# Side-chain recognition in a minibinder against YtxJ

The target is the bacillithiol system redox-active protein YtxJ from Crocinitomicaceae: MGLFSSKKNTNSNVNWIPLNSIEQLNELTEFSKEKPVVIFKHSTRCSISTMSKSRLDSNWVGTDEDAVMVYLDLIKYRDLSTQIASDFNIMHESPQILVIKNGVCTYSATHGNIDAKLVKAAL

The starting design is a 63-residue minibinder: SLEREFSRFQSRVDEDERMNKAFERYMKRQRAREGIPDSAPMTFEQLQGYLYGFFMEWRRRNQ

The two are predicted to dock like this:
């Protein structure tokens, strides 16, 4: 918790941590050796991403003990989105969710396939 | 494949401002034609249906 700055979304049951720098991405990747890191990449200005995130938030049953939950505004931080695709060898999509364990992506899903129960099961 | 084409299209609509605005206009037109008031909530399933319809319309125009 203290290693990563967190600003809670007041309309969410998930403690989302904003991803806004390469340095932070590297720190999260290393931390994934201790606890799963979930990265949700989305457009903050589109109905597709907005409804996808709302659905994920509503159905999320995990806790802070299960994973570090991270979100990326991929419109604002396109370089981070590109870096994620490169670092984890995953084709970029939007919205997209990735589960990072031991520095590698072990599960990903896109668009309507983003499902809180499947993500939780992949932790 | 059609599935892969649709997947790329969804990502493009999600992150490209012109495509996003065109999709919003598409949904507004479809809901108006169906007599659905602007105040009616949209379910995730409805959103997915409109997105596929928009995709098929786009494909017809670009084939």

The site on the target combines helical residues, including Ser47, Ile48, Ser49 and Met51, with loop residues, including Cys46, His92 to Pro95, His111 and Gly112. All three binder helices reach it. The structures and binding effects described here come from computation, with no measurement behind them. Each mutant is made from, and compared with, the best design so far, called the baseline.

## Asp14 to Asn and Asn20 to Lys

Changing binder Asp14 to Asn and Asn20 to Lys is computed to be strongly unfavorable. In the baseline, Asp14 on helix 1 hydrogen-bonds with target Ser43, Ser49 and Ser94, while Asn20 on helix 2 rests against target Cys46. The mutant cannot be placed reliably on the target. Asn trades an acceptor oxygen for a donor group, which may upset the serine network, but the long, positive Lys could also be responsible.

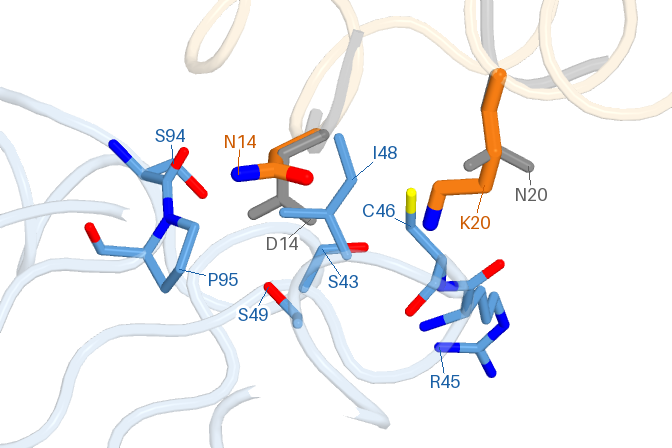
Asp14 to Asn and Asn20 to Lys are laid onto the baseline pose near target Cys46, Ser49 and Ser94, with old side chains gray, new ones orange and target residues blue. These views use one predicted model apiece and draw its polar contacts as dashes; the discussion ignores those that don't recur across predictions.

## Glu15 to Met and Phe44 to Tyr

With binder Glu15 changed to Met and Phe44 to Tyr, predicted binding is reduced. Glu15 on helix 1 forms a salt bridge with target Arg78 and a hydrogen bond with His92. Met makes neither, although it lies against target Leu74, Ile75 and Ser94. On helix 3, Tyr44 keeps the contacts of Phe and adds a hydrogen bond to the target His111 backbone. The lost polar pairings plausibly outweigh this gain, though the substitutions are not separated.

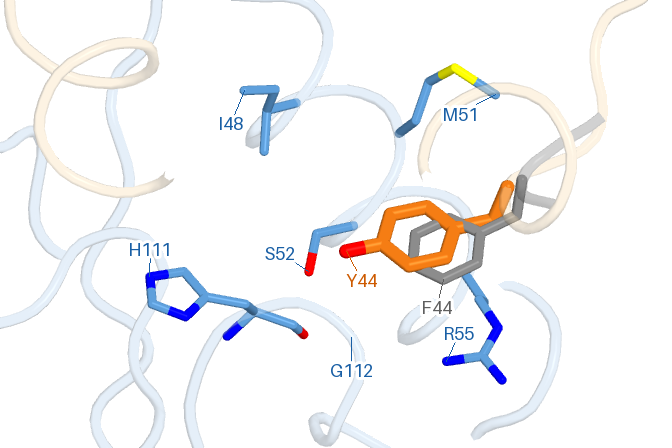
Phe44 to Tyr is shown with target Met51, Arg55, His111 and Gly112.

## Asp14 to Gln and Leu51 to Ile

Binder Asp14 to Gln, paired with Leu51 to Ile, is expected to hurt badly. No dependable bound structure emerges. Gln is neutral and longer than Asp, so it may fit poorly among the target serines. Ile branches closer to the backbone than Leu and could alter how helix 3 meets target Ile48.

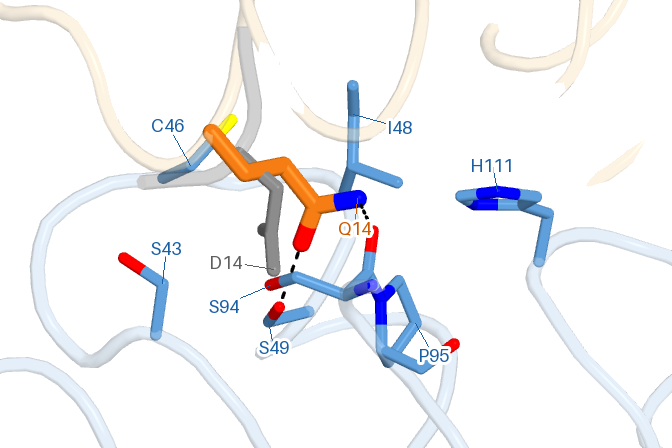
Asp14 to Gln is shown with target Ser43, Ser49, Ser94 and Pro95.

## Asn20 to Asp

Predicted binding is improved when binder Asn20 becomes Asp. The residue stays against target Cys46 and gains hydrogen bonds to both the side chain and backbone of Ser47. A carboxylate is a good acceptor for hydroxyl and backbone NH groups, and Asp supplies one with almost no change in size, which likely explains the gain. This mutant becomes the baseline.

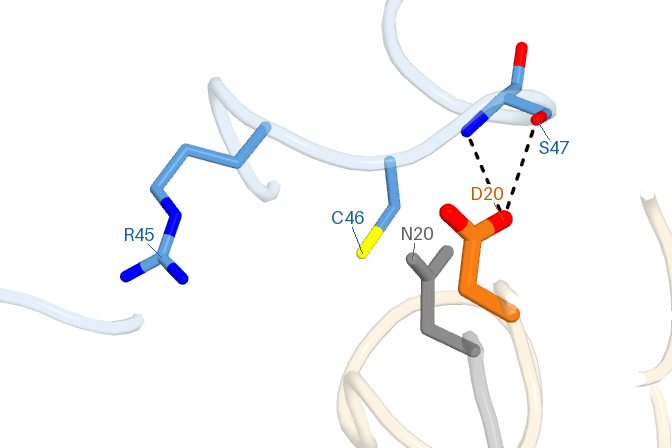
Asn20 to Asp is shown with target Arg45, Cys46 and Ser47.

## Glu57 to Asp

Shortening binder Glu57 to Asp leaves predicted binding essentially unchanged. Neither side chain makes a lasting contact with the target from this part of helix 3, and the charge is preserved. The baseline keeps Glu57.

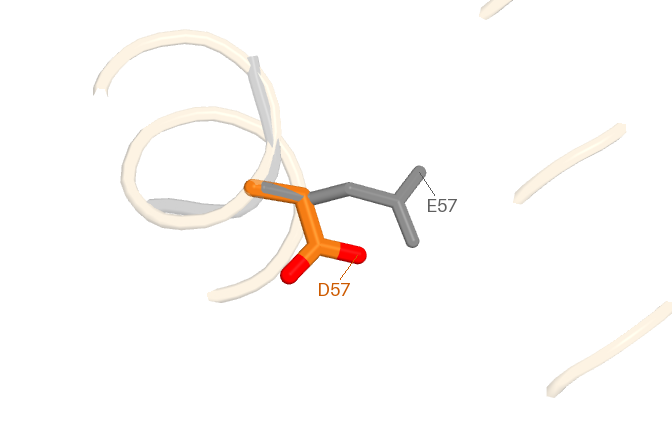
Glu57 to Asp is shown, with no target residue near enough to draw.

## Val13 to Thr

Replacing binder Val13 with Thr is computed to be highly unfavorable. Val13 on helix 1 lies against target Ile48, whereas the mutant has no reliable placement. Thr has nearly the same shape but carries a hydroxyl in place of a methyl group. The likely cost is a polar group held against a hydrocarbon surface that offers it no hydrogen bond.

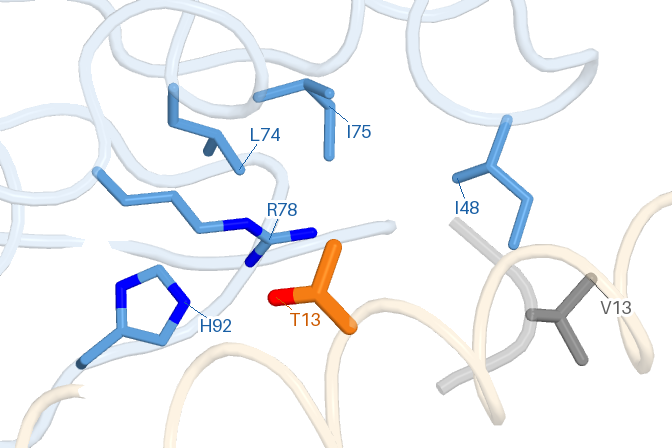
Val13 to Thr is laid onto the baseline pose with target Ile48, Leu74 and His92.

## Met42 to Glu

Binder Met42 to Glu is computed to be roughly neutral. This loop position only grazes target Met51, before and after. Such a peripheral side chain can probably keep a new charge in water. The substitution is not carried forward.

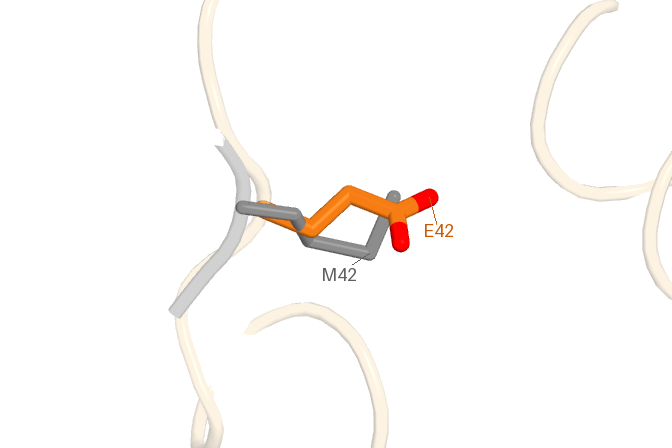
Met42 to Glu is shown, with no target residue within drawing range.

## Glu45 to Gln

Predicted binding stays about the same with binder Glu45 changed to Gln. Glu45 on helix 3 only brushes target Arg55, and Gln has no persistent contact. The opposite charges apparently contribute little in this baseline, which is retained.

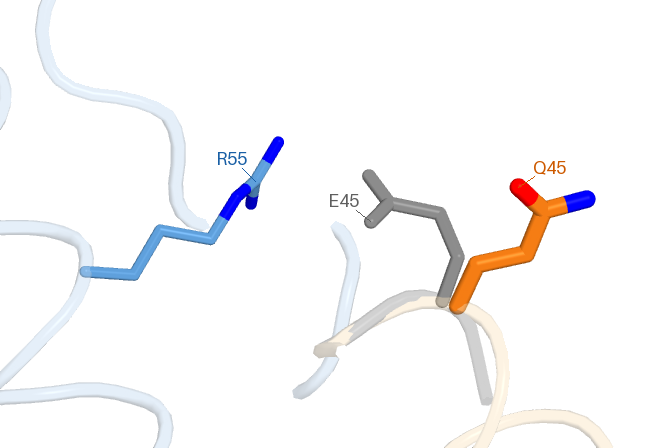
Glu45 to Gln is shown with target Arg55.

## Glu17 to Tyr, Leu47 to Arg and Leu51 to His

Together, binder Glu17 to Tyr, Leu47 to Arg and Leu51 to His sharply reduce predicted binding. In the baseline, Glu17 on helix 2 scarcely reaches target Arg45, while the two helix 3 leucines cover target Ser47, Ile48 and Met51. The mutant's pose is uncertain. Charged and polar groups on this largely hydrophobic patch are the likeliest cause, although no single substitution can be blamed.

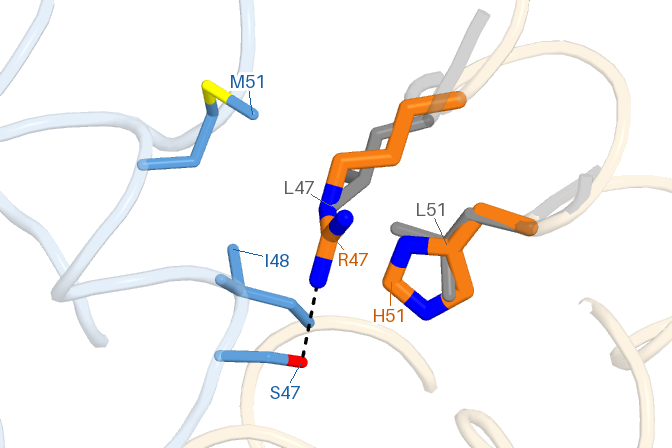
Leu47 to Arg and Leu51 to His are shown with target Ser47, Ile48 and Met51.

## Glu17 to Tyr and Gln48 to Leu

Combining binder Glu17 to Tyr with Gln48 to Leu is expected to help. Tyr17 makes no sustained target contact, and Leu48 on helix 3 only skims target Gly112, as Gln did. Binder Phe44 gains contacts with target Ile48 and His111, suggesting a small repositioning, but the substituted residues' own contacts do not explain the result. Both enter the baseline. Tyr17 is evidently tolerated here, which points further toward the leucine replacements in the previous mutant.

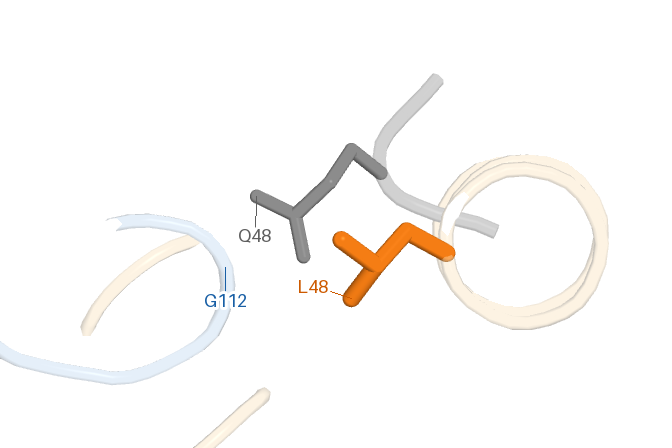
Gln48 to Leu is shown with target Gly112.

## Asp14 to Tyr, Glu15 to Asp and Lys28 to Asn

The mutant carrying binder Asp14 to Tyr, Glu15 to Asp and Lys28 to Asn is computed to be very unfavorable. Its position on the target is unresolved. Tyr puts a large ring where a small carboxylate sits among target serines, and Asp15 may be too short to reach target Arg78 and His92. Lys28 on helix 2 has no regular target contact to lose, so the helix 1 changes are the stronger suspects.

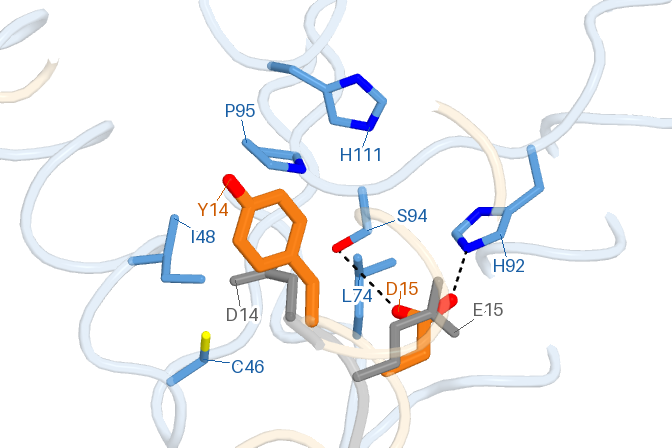
Asp14 to Tyr and Glu15 to Asp are shown with target Leu74, His92, Ser94 and Pro95.

## Leu47 to Phe, Leu48 to Gln and Glu57 to Asp

With binder Leu47 changed to Phe, Leu48 returned to Gln and Glu57 changed to Asp, predicted binding is improved. Phe47 meets target Ser47, Ile48 and Met51, as Leu does in the baseline, and its broader ring may cover them better. Gln48 remains marginal at target Gly112, and Asp57, neutral when tested alone, stays clear of the target. Phe47 is thus a plausible but unisolated cause. The gain comes even though binder Phe44 loses contact with target Ile48, Ser52 and His111. All three substitutions are carried forward.

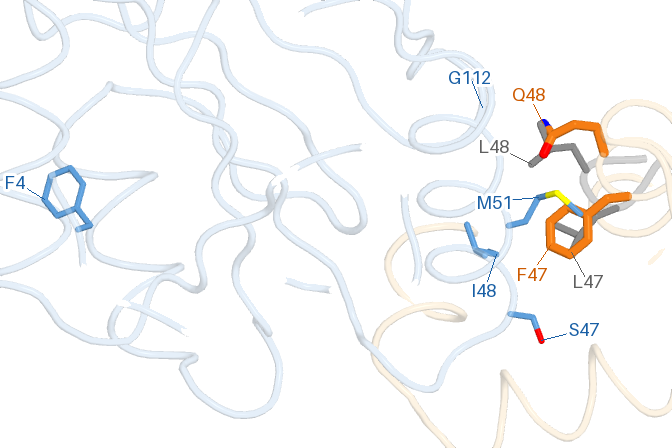
Leu47 to Phe and Leu48 to Gln are shown with target Ser47, Ile48, Met51 and Gly112.

## Gln10 to Asn and Phe47 to Met

Changing binder Gln10 to Asn and Phe47 to Met is expected to hurt. On helix 1, the shorter Asn10 still lies against target His111. Met47 keeps target Ile48 and Met51 but loses Ser47, as does binder Phe23. New contacts elsewhere, including a salt bridge from binder Glu45 to target Arg55, do not compensate. Poorer coverage of Ser47 is a reasonable explanation, though Asn10 may contribute.

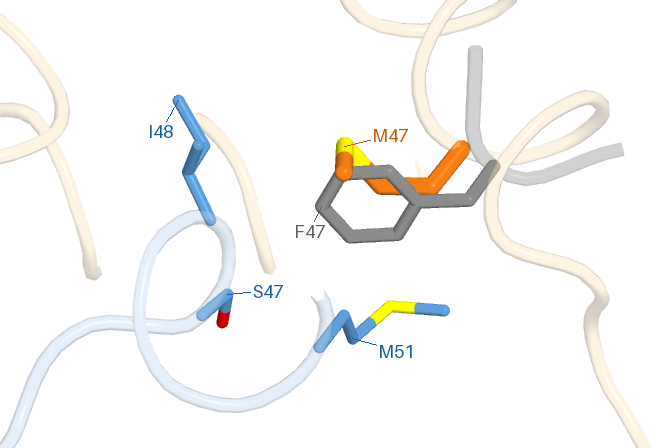
Phe47 to Met is shown with target Ser47, Ile48 and Met51.

## Gln10 to His and Asp20 to Glu

Predicted binding is greatly reduced by binder Gln10 to His together with Asp20 to Glu. The mutant yields no trustworthy complex. Glu keeps the charge of Asp20, but its extra methylene may carry the carboxylate past target Ser47. Alternatively, the rigid His10 ring may fit poorly beside target His111.

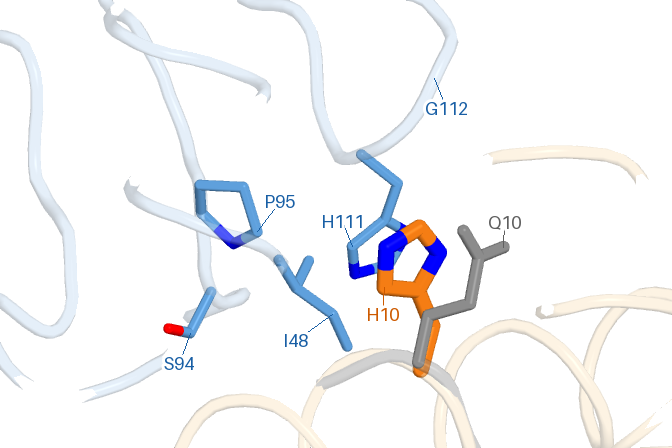
Gln10 to His is shown with target Ser94, Pro95, His111 and Gly112.

## Arg8 to His, Asp14 to Val and Gln48 to Lys

Binder Arg8 to His, Asp14 to Val and Gln48 to Lys are jointly computed to be strongly unfavorable. No credible pose remains. In the baseline, Arg8 on helix 1 forms a salt bridge with target Glu93, which the shorter, mostly neutral His is unlikely to keep. The Val14 side chain cannot hydrogen-bond with the target serines. Position 48 lies at the interface edge and probably matters less.

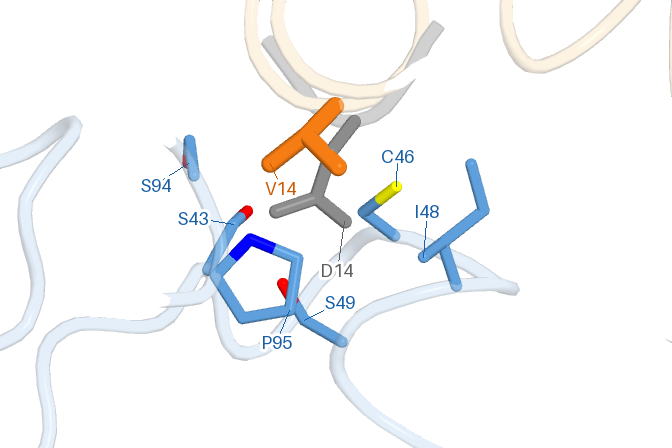
Asp14 to Val is shown with target Ser43, Ser49, Ser94 and Pro95.

## Glu15 to Lys and Phe23 to Asn

Substituting Lys for binder Glu15 and Asn for Phe23 is expected to hurt severely. The mutant cannot be positioned with confidence. Lys15 would bring a positive charge toward target Arg78, and Asn23 removes the helix 2 ring that rests on target Ser47. Either could account for the loss, and the baseline stands.

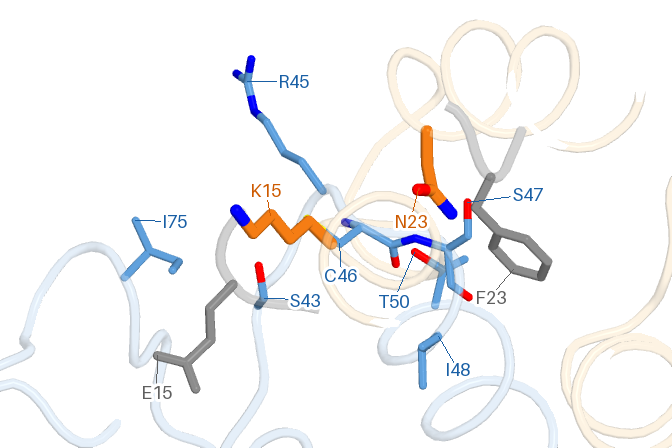
Glu15 to Lys and Phe23 to Asn are laid onto the baseline pose with target Cys46, Ser47, Ile48 and Ile75.

## The resulting design

The best design overall has this sequence: SLEREFSRFQSRVDEDYRMDKAFERYMKRQRAREGIPDSAPMTFEQFQGYLYGFFMDWRRRNQ

It differs from the start by Glu17 to Tyr, Asn20 to Asp, Leu47 to Phe and Glu57 to Asp. Its predicted binding is greatly improved, and its interface is modelled with confidence.

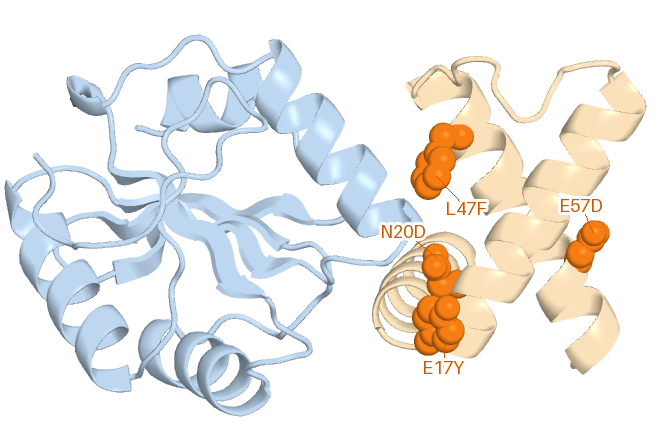
The final complex is shown with the target pale blue, the binder pale orange and the side chains that differ from the start as orange spheres.

## What the target wants from a binder

The predictions favor short carboxylates facing the target's serines: binder Asp14 among Ser43, Ser49 and Ser94, and Asp20 at Ser47. They also favor the longer Glu15, which reaches target Arg78 and His92. Asp20 is supported by a single substitution. Every mutant that replaces Asp14 or Glu15 fares worse, but each also carries other changes. Binder Arg8 and Ser11 at target Glu93, Gln10 at His111, and Phe23 and Glu24 at Ser47 complete the modelled contacts of the first two helices.

Around target Ile48 and Met51, the predictions favor hydrophobic side chains: binder Val13, Phe44, Leu51 and, tentatively, Phe47 over Leu or Met. They argue against polar groups on this patch, even the small hydroxyl of Thr13, and against changing the length or charge of the acids at binder positions 14, 15 and 20. Binder positions 42, 45 and 57 accept the substitutions tested with little predicted effect.